Client: The target is gamma-glutamylcyclotransferase from a Vulcanimicrobiota bacterium: MAASSAAFVDSVFVYGLLKRGFSLHHHMAQGVFAGTATVQGALCSVGQYPGLVEGAGMVRGEVYRFADIAIALEVLDEIEEYDPSNPEQSEFVRRVRPATFDADKRVVQAWCYVYNRDTKGLAPIKPGVWEQPSP

The starting nanobody, numbered sequentially along its chain, is: QVQLQESGGGLVQPGGSLRLSCAASGFTVSDRLMRWYRQAPGEEREFVAFILRSDSTTNYADSVKGRFTISRDNGKNTLYLQMNSLKPEDTAVYFCVAPMPYKGDSWGQGTQVTVSS

This is the structural model for those sequences.
Amino acid sequence: MAASSAAFVDSVFVYGLLKRGFSLHHHMAQGVFAGTATVQGALCSVGQYPGLVEGAGMVRGEVYRFADIAIALEVLDEIEEYDPSNPEQSEFVRRVRPATFDADKRVVQAWCYVYNRDTKGLAPIKPGVWEQPSP
Amino acid sequence: QVQLQESGGGLVQPGGSLRLSCAASGFTVSDRLMRWYRQAPGEEREFVAFILRSDSTTNYADSVKGRFTISRDNGKNTLYLQMNSLKPEDTAVYFCVAPMPYKGDSWGQGTQVTVSS
């Protein structure tokens, strides 16, 4: 397939509680799992969930495609506490990032929710992957 | 403090109708994305429908589109699922779900719908 909608991004990269096996994954039910992938950046711990921030490292996660991306983003914006009319006050903001699939190194553009608060004092997640916390 | 309680399930013949209710407390249903899911025995939970907080836009799984209608009554703080033209494959426990702050979910206990054939 040529570039997946060069003018239209229908993929979402998730790295936290929306991943398979995590508590919010059911919100991805209308998406089709496309594969595990990485994006450039770093993870920090925001309490019981991670935040993606700018950085030189690699963050590991999952890519999903949605037939109706506009509806999917409306849902995910609410889950991620992103208000498009007030992005500066939002905890997460939505950005497009290149995601590199693990299996074949193919790159797609994907929506990502990037942490939008001060990271001072937040613990880094050095391996760049969010794992299940013990209860 | 947040609680969701489903009701209105029961036994119905194919082609019949039921209306499920989800009474909410501890939050206002119009302020949240509200969803219905269902789970048949031995199956994973399946998305059924949602209604957006922003403009009450609705969305449905293909398997129920045209037969089910999600709605809410803000005066009663209640979410509804009107189910028409029911089929045996609609047999499941139906749950309402709301997103909660700090990336949480609140789930109801579920109500059983059985479509006999």
């Amino acid at each position: 397939m040529a570039a997946s909608s060069a003018a239209f991004v229908d993929s979402v990269f998730v790295y936290g509680l929306l991943k398979r096996g995590f508590s919010l994954h059911h919100h991805m039910a209308q998406g089709v799992f496309a594969g595990t992938a990485t994006v450039q950046g770093a993870l920090c711990s925001v309490g019981q969930y991670p935040g993606l921030v700018e950085g030189a490292g690699m963050v590991r996660g999952e890519v999903y495609r949605f037939a109706d991306i506009a509806i999917a983003l409306e849902v995910l914006d609410e889950i991620e506490e992103y208000d498009p009319s007030n992005p500066e006050q939002s905890e997460f903001v939505r950005r497009v990032r290149p995601a590199t699939f693990d299996a074949d190194k193919r790159v797609v553009q994907a929506w990502c929710y990037v942490y939008n608060r001060d990271t001072k004092g937040l613990a880094p997640i050095k391996p760049g992957v969010w794992e299940q916390p013990s209860p | 403090q947040v609680q969701l309680q489903e009701s209105g399930g029961g036994l119905v013949q194919p082609g019949g109708s039921l209306r499920l209710s989800c009474a909410a407390s501890g939050f206002t249903v119009s302020d949240r994305l509200m969803r219905w899911y269902r789970q048949a025995p031995g199956e994973e939970r399946e998305f059924v429908a949602f209604i957006l907080r922003s403009d009450s836009t609705t969305n449905y799984a293909d398997s129920v589109k045209g037969r089910f209608t999600i709605s809410r009554d803000n005066g009663k703080n209640t979410l509804y699922l009107q189910m028409n033209s029911l089929k045996p494959e609609d047999t499941a426990v139906y749950f309402c779900v709301a997103p909660m702050p700090y990336k949480g979910d609140s789930w109801g206990q579920g109500t059983q719908v059985t479509v006999s054939s």

Consultant: The structures are models, so every effect on binding is a prediction rather than a measurement.

Client: The first candidate changes the binder's Phe50 to Trp and Tyr102 to Pro. How does it fare?

Consultant: Phe50, in CDR2, rests against the target's helical Ile71 and Val75, while Tyr102, in CDR3, grazes target Tyr49. The pair is strongly disfavored by the calculation, and no reliable pose emerges. Tryptophan may be too bulky, or proline may distort the loop.

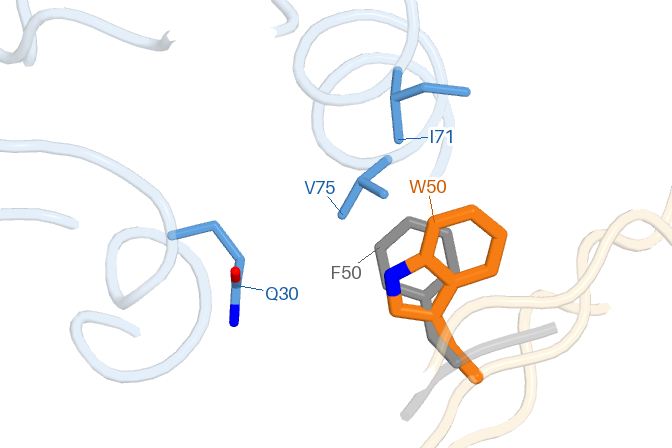
Phe50 to Trp near target Ile71 and Val75, with the old side chain gray, the new one orange and target residues blue. The close-ups each come from a single predicted structure, whose polar contacts are dashed; only those that persist from model to model count as bonds in the text.

Client: What about Phe50 to His with Tyr102 to Ala?

Consultant: The same contacts are at stake. This too is disfavored, with no dependable placement. Polar histidine may suit the hydrophobic patch poorly, though the alanine could equally be responsible.

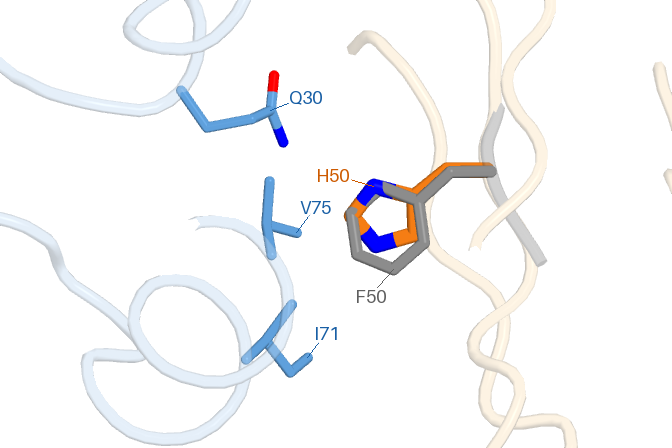
Phe50 to His beside target Gln30, Ile71 and Val75.

Client: And Tyr102 to Glu alone?

Consultant: That replaces only the light touch on target Tyr49. The calculation disfavors it and finds no trustworthy pose. Added negative charge may be unwelcome on a target surface rich in glutamates.

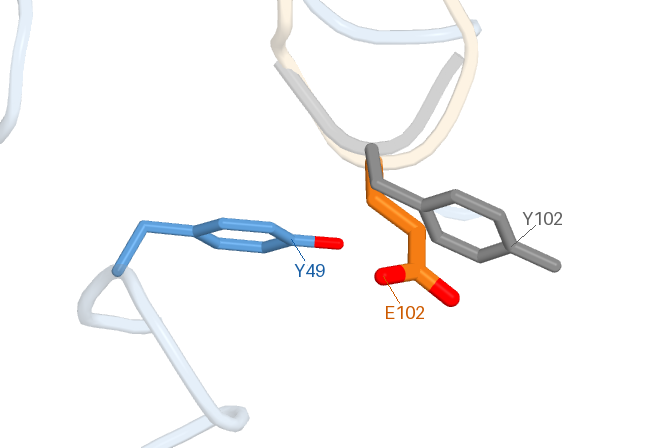
Tyr102 to Glu near target Tyr49.

Client: Suppose we combine Asp31 to Ile, Met100 to Gly and Tyr102 to Gly?

Consultant: Asp31 in CDR1 and Met100 in CDR3 have no consistent target contact, and Tyr102 only brushes target Tyr49. The combination is heavily disfavored, its placement uncertain. The glycines might leave CDR3 too flexible, but no substitution can be singled out.

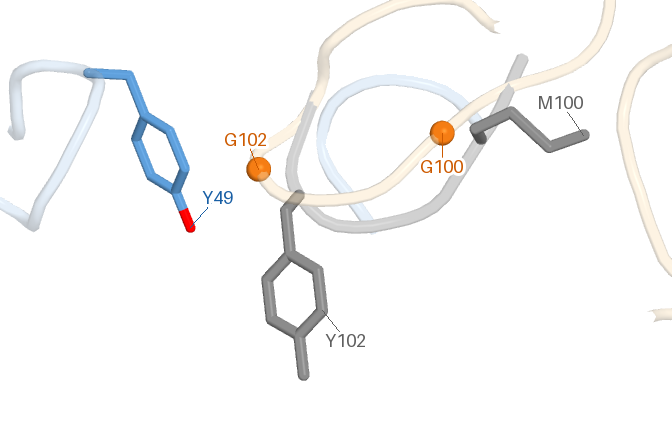
Tyr102 to Gly and Met100 to Gly, with target Tyr49.

Client: How about Pro99 to Leu with Asp105 to Glu?

Consultant: Both sit in CDR3, where Pro99 lies against target Ile79 and Asp105 hydrogen-bonds to target His26 and His27. This candidate is favored by the calculation and becomes the running best. Leu99 keeps the Ile79 contact, and Glu105 retains the histidine bonds while reaching target Leu24. Binder Arg35 and Ser54 gain hydrogen bonds to target His27 and Glu78, respectively. Longer side chains may fit better here, though either substitution could account for the gain.

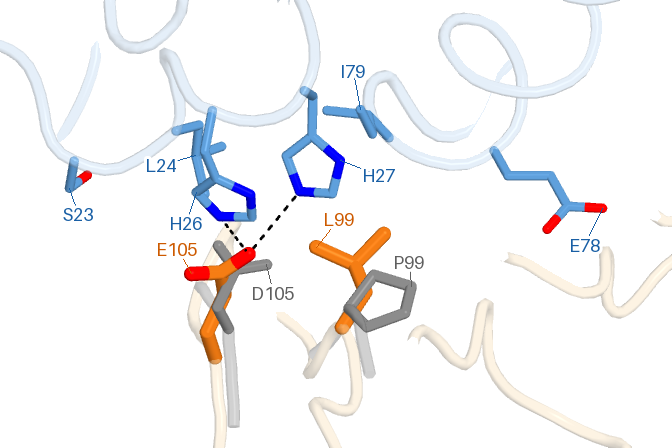
Asp105 to Glu and Pro99 to Leu, with target Leu24, His26, His27 and Ile79.

Client: Building on that, what of Leu33 to Val and Leu52 to Phe?

Consultant: Leu33, in CDR1, skims target His27, Val75, Glu78 and Ile79. Leu52, in CDR2, leans on target Glu74, Val75 and Glu78. The calculation is essentially indifferent, so both leucines stay. Val33 meets Glu78, and Phe52 lies against Ile71 and Glu74. Binder Arg35 trades its bond to target His27 for a salt bridge with Glu78, while binder Arg53 loses its hold there. Gains and losses seem to cancel.

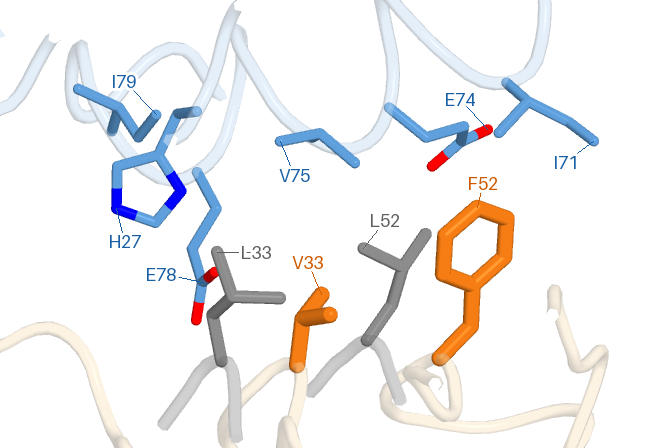
Leu52 to Phe and Leu33 to Val, with target Ile71, Glu74, Val75 and Glu78.

Client: What happens with Lys103 to Gln?

Consultant: This CDR3 lysine nestles among target Leu17, Leu24, Tyr49 and Phe92 and forms a salt bridge with Glu80. The substitution is sharply disfavored, leaving no credible pose. Shorter, neutral glutamine presumably cannot match a long hydrocarbon stem with a charged tip.

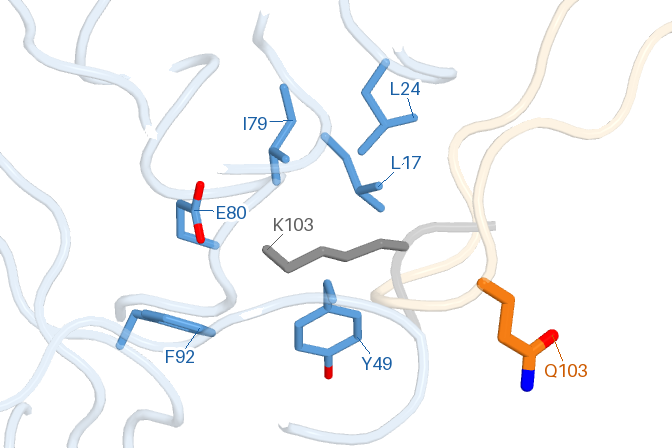
Lys103 to Gln laid onto the earlier design's pose, amid target Leu17, Leu24, Tyr49, Glu80 and Phe92.

Client: And Arg53 to Ile, Asp55 to Ser and Tyr102 to Arg together?

Consultant: In CDR2, Arg53 contacts target Glu78 and pairs with Glu81, while Asp55 sits near the like-charged target Glu74. Tyr102 still grazes target Tyr49. The calculation strongly disfavors the set. With no settled pose, the contacts offer no explanation.

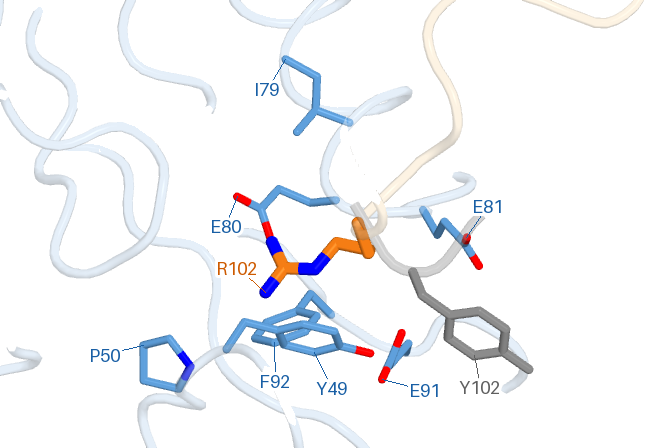
Tyr102 to Arg near target Tyr49, Glu81 and Glu91.

Client: Does Met100 to Leu matter?

Consultant: Met100 has no lasting contact with the target. The substitution is favored, giving a new running best. Leu100 has no steady contact either, but binder Arg32 gains a salt bridge with target Glu81, and binder Asn59 loses its hydrogen bond to target Gln30. The effect is probably indirect, perhaps through the shape of CDR3.

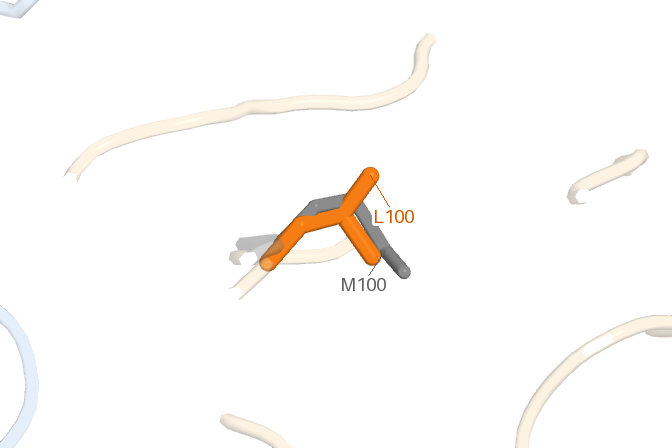
Met100 to Leu, with no target residue close enough to draw.

Client: What if we now make Ser54 to Lys, Tyr102 to Lys and Glu105 to Asp?

Consultant: Ser54, in CDR2, hydrogen-bonds to target Glu78. Tyr102 brushes target Tyr49 and Glu91, and Glu105 engages target Leu24, His26 and His27. This candidate is greatly disfavored and yields no reliable pose. Shortening residue 105 may forfeit the Leu24 contact, but the starting design accommodates aspartate, so that is unlikely to be the whole story.

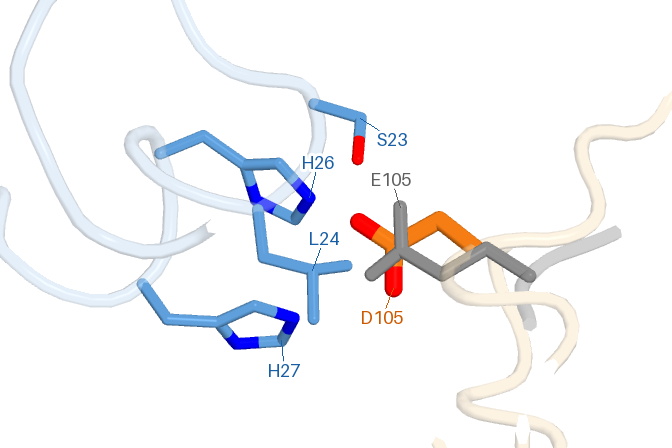
Glu105 to Asp laid onto the earlier design's pose, beside target Leu24, His26 and His27.

Client: And Tyr102 to Arg by itself?

Consultant: The tyrosine again only skims target Tyr49 and Glu91. The calculation comes down heavily against the substitution and cannot place the binder with confidence. Evidently, positive charge near Glu91 is not enough by itself.

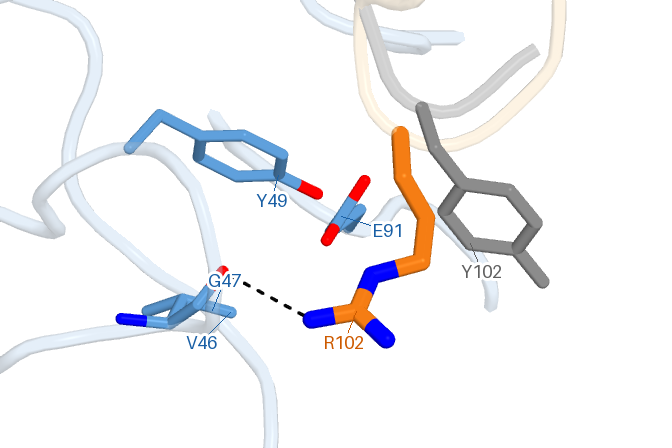
Tyr102 to Arg near target Val46, Tyr49 and Glu91.

Client: What about Ser54 to Lys, Asp55 to Ser and Tyr102 to Arg?

Consultant: Ser54 bonds to target Glu78, Asp55 faces target Glu74, and Tyr102 lightly meets target Tyr49 and Glu91. The trio is favored by the calculation and becomes the running best. Lys54 keeps a backbone bond to Glu78 and forms a salt bridge with target Asp83, Ser55 hydrogen-bonds to Glu74, and Arg102 settles against Tyr49. Binder Asn59 regains target Gln30, while binder Arg32 loses target Glu81.

Since Arg102 alone is disfavored, the CDR2 pair makes the difference, plausibly by replacing repulsion with attraction. Each of these substitutions also appears in a disfavored candidate, so context matters.

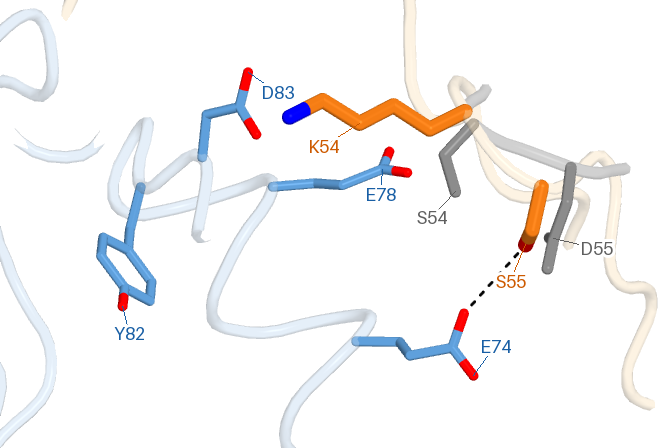
Ser54 to Lys and Asp55 to Ser, with target Glu74, Glu78 and Asp83.

Client: From there, how do Arg102 to Lys and Lys103 to Trp fare?

Consultant: Arg102 rests on target Tyr49, and Lys103 occupies its hydrophobic pocket, paired with target Glu80. The calculation strongly disfavors the change. Lys102 only grazes Tyr49, Glu81 and Glu91. Trp103 keeps the hydrophobic contacts and adds target Ile79, but cannot form the salt bridge. As with glutamine, the missing charge is a likely cause, although Lys102 may contribute.

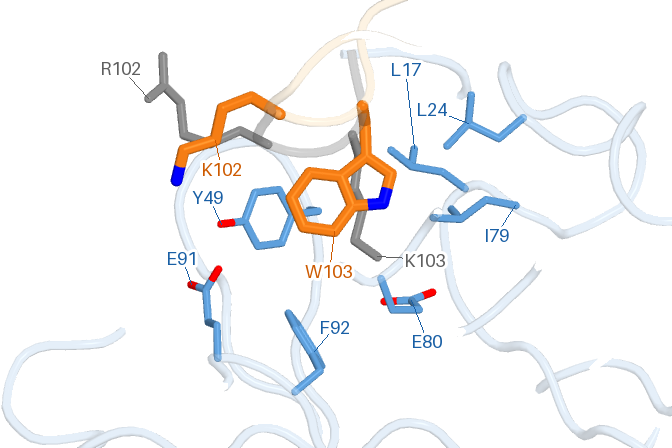
Lys103 to Trp and Arg102 to Lys, with target Tyr49, Glu80, Glu91 and Phe92.

Client: And Phe50 to Val with Leu99 to Tyr?

Consultant: Phe50 covers target Ile71 and Val75, and Leu99 touches target Ile79. This pair is also heavily disfavored, with no convincing pose. Valine may cover too little of the helix, or tyrosine may crowd it.

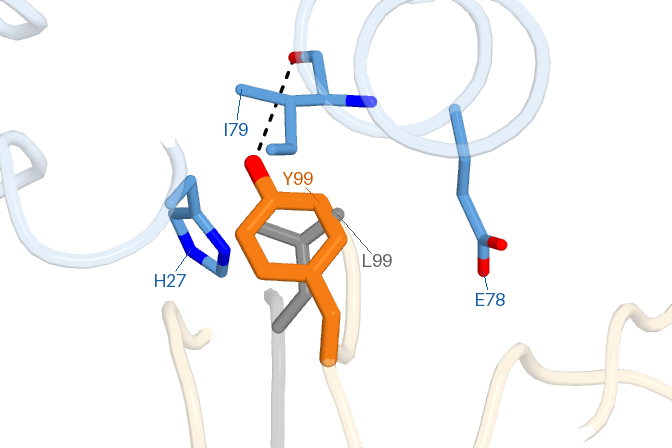
Leu99 to Tyr near target His27, Glu78 and Ile79.

Client: What about Asp31 to Ile with Arg53 to Ile?

Consultant: Asp31 has no stable target contact, while Arg53 lies against target Glu78 and bonds to it through the backbone. The pair is strongly favored and becomes the running best. Neither isoleucine contacts the target consistently. Instead, binder Arg32 gains a salt bridge and a hydrogen bond with Glu78 and rests against Glu81, as binder Leu52 and Lys54 release Glu78. Removing a neighboring acid or a competing arginine may free Arg32, but the effects cannot be separated.

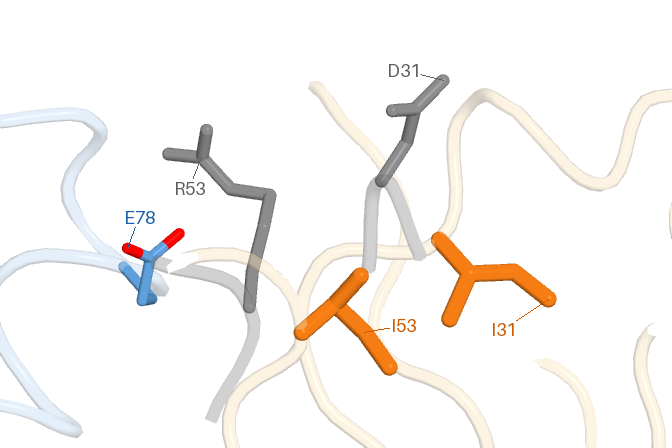
Arg53 to Ile and Asp31 to Ile, with target Glu78.

Client: Which design is best overall?

Consultant: This last one, which the calculation favors greatly over the start, with a confidently modeled interface. It carries Ile31, Ile53, Lys54, Ser55, Leu99, Leu100, Arg102 and Glu105: QVQLQESGGGLVQPGGSLRLSCAASGFTVSIRLMRWYRQAPGEEREFVAFILIKSSTTNYADSVKGRFTISRDNGKNTLYLQMNSLKPEDTAVYFCVALLPRKGESWGQGTQVTVSS

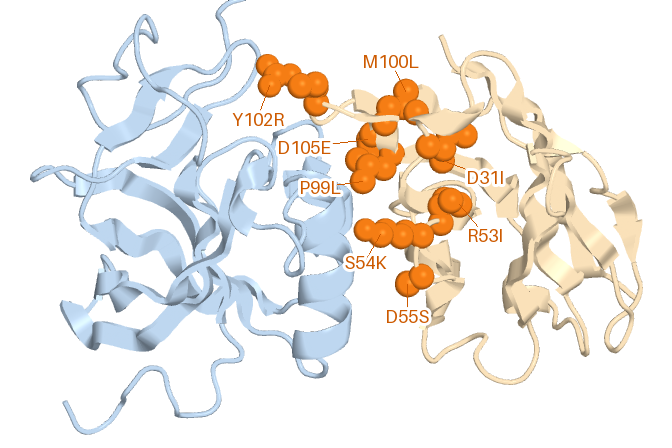
The final complex, target pale blue and binder pale orange, with side chains that differ from the start as orange spheres.

Client: So what does this target want from a binder?

Consultant: The predictions favor a long, positive side chain at binder position 103, with lysine threading past target Leu17, Leu24, Tyr49 and Phe92 to Glu80. They favor hydrophobic cover for target Ile71, Val75 and Ile79, supplied by binder Leu33, Phe50, Leu52 and Leu99. Target His26 and His27 take hydrogen bonds from binder Arg35, Tyr37 and Glu105, with Trp107 alongside.

The acidic surface suits positive or neutral polar partners. In the final model, binder Arg32 pairs with target Glu78, Thr57 bonds to target Glu74, and Arg102 engages target Tyr49 and Glu91, though that arginine is favored only alongside the CDR2 changes.

The predictions argue against removing the charge at binder position 103, placing an acid at 102, or changing Tyr102 in isolation. Replacing Phe50 also looks risky, although it never changes alone.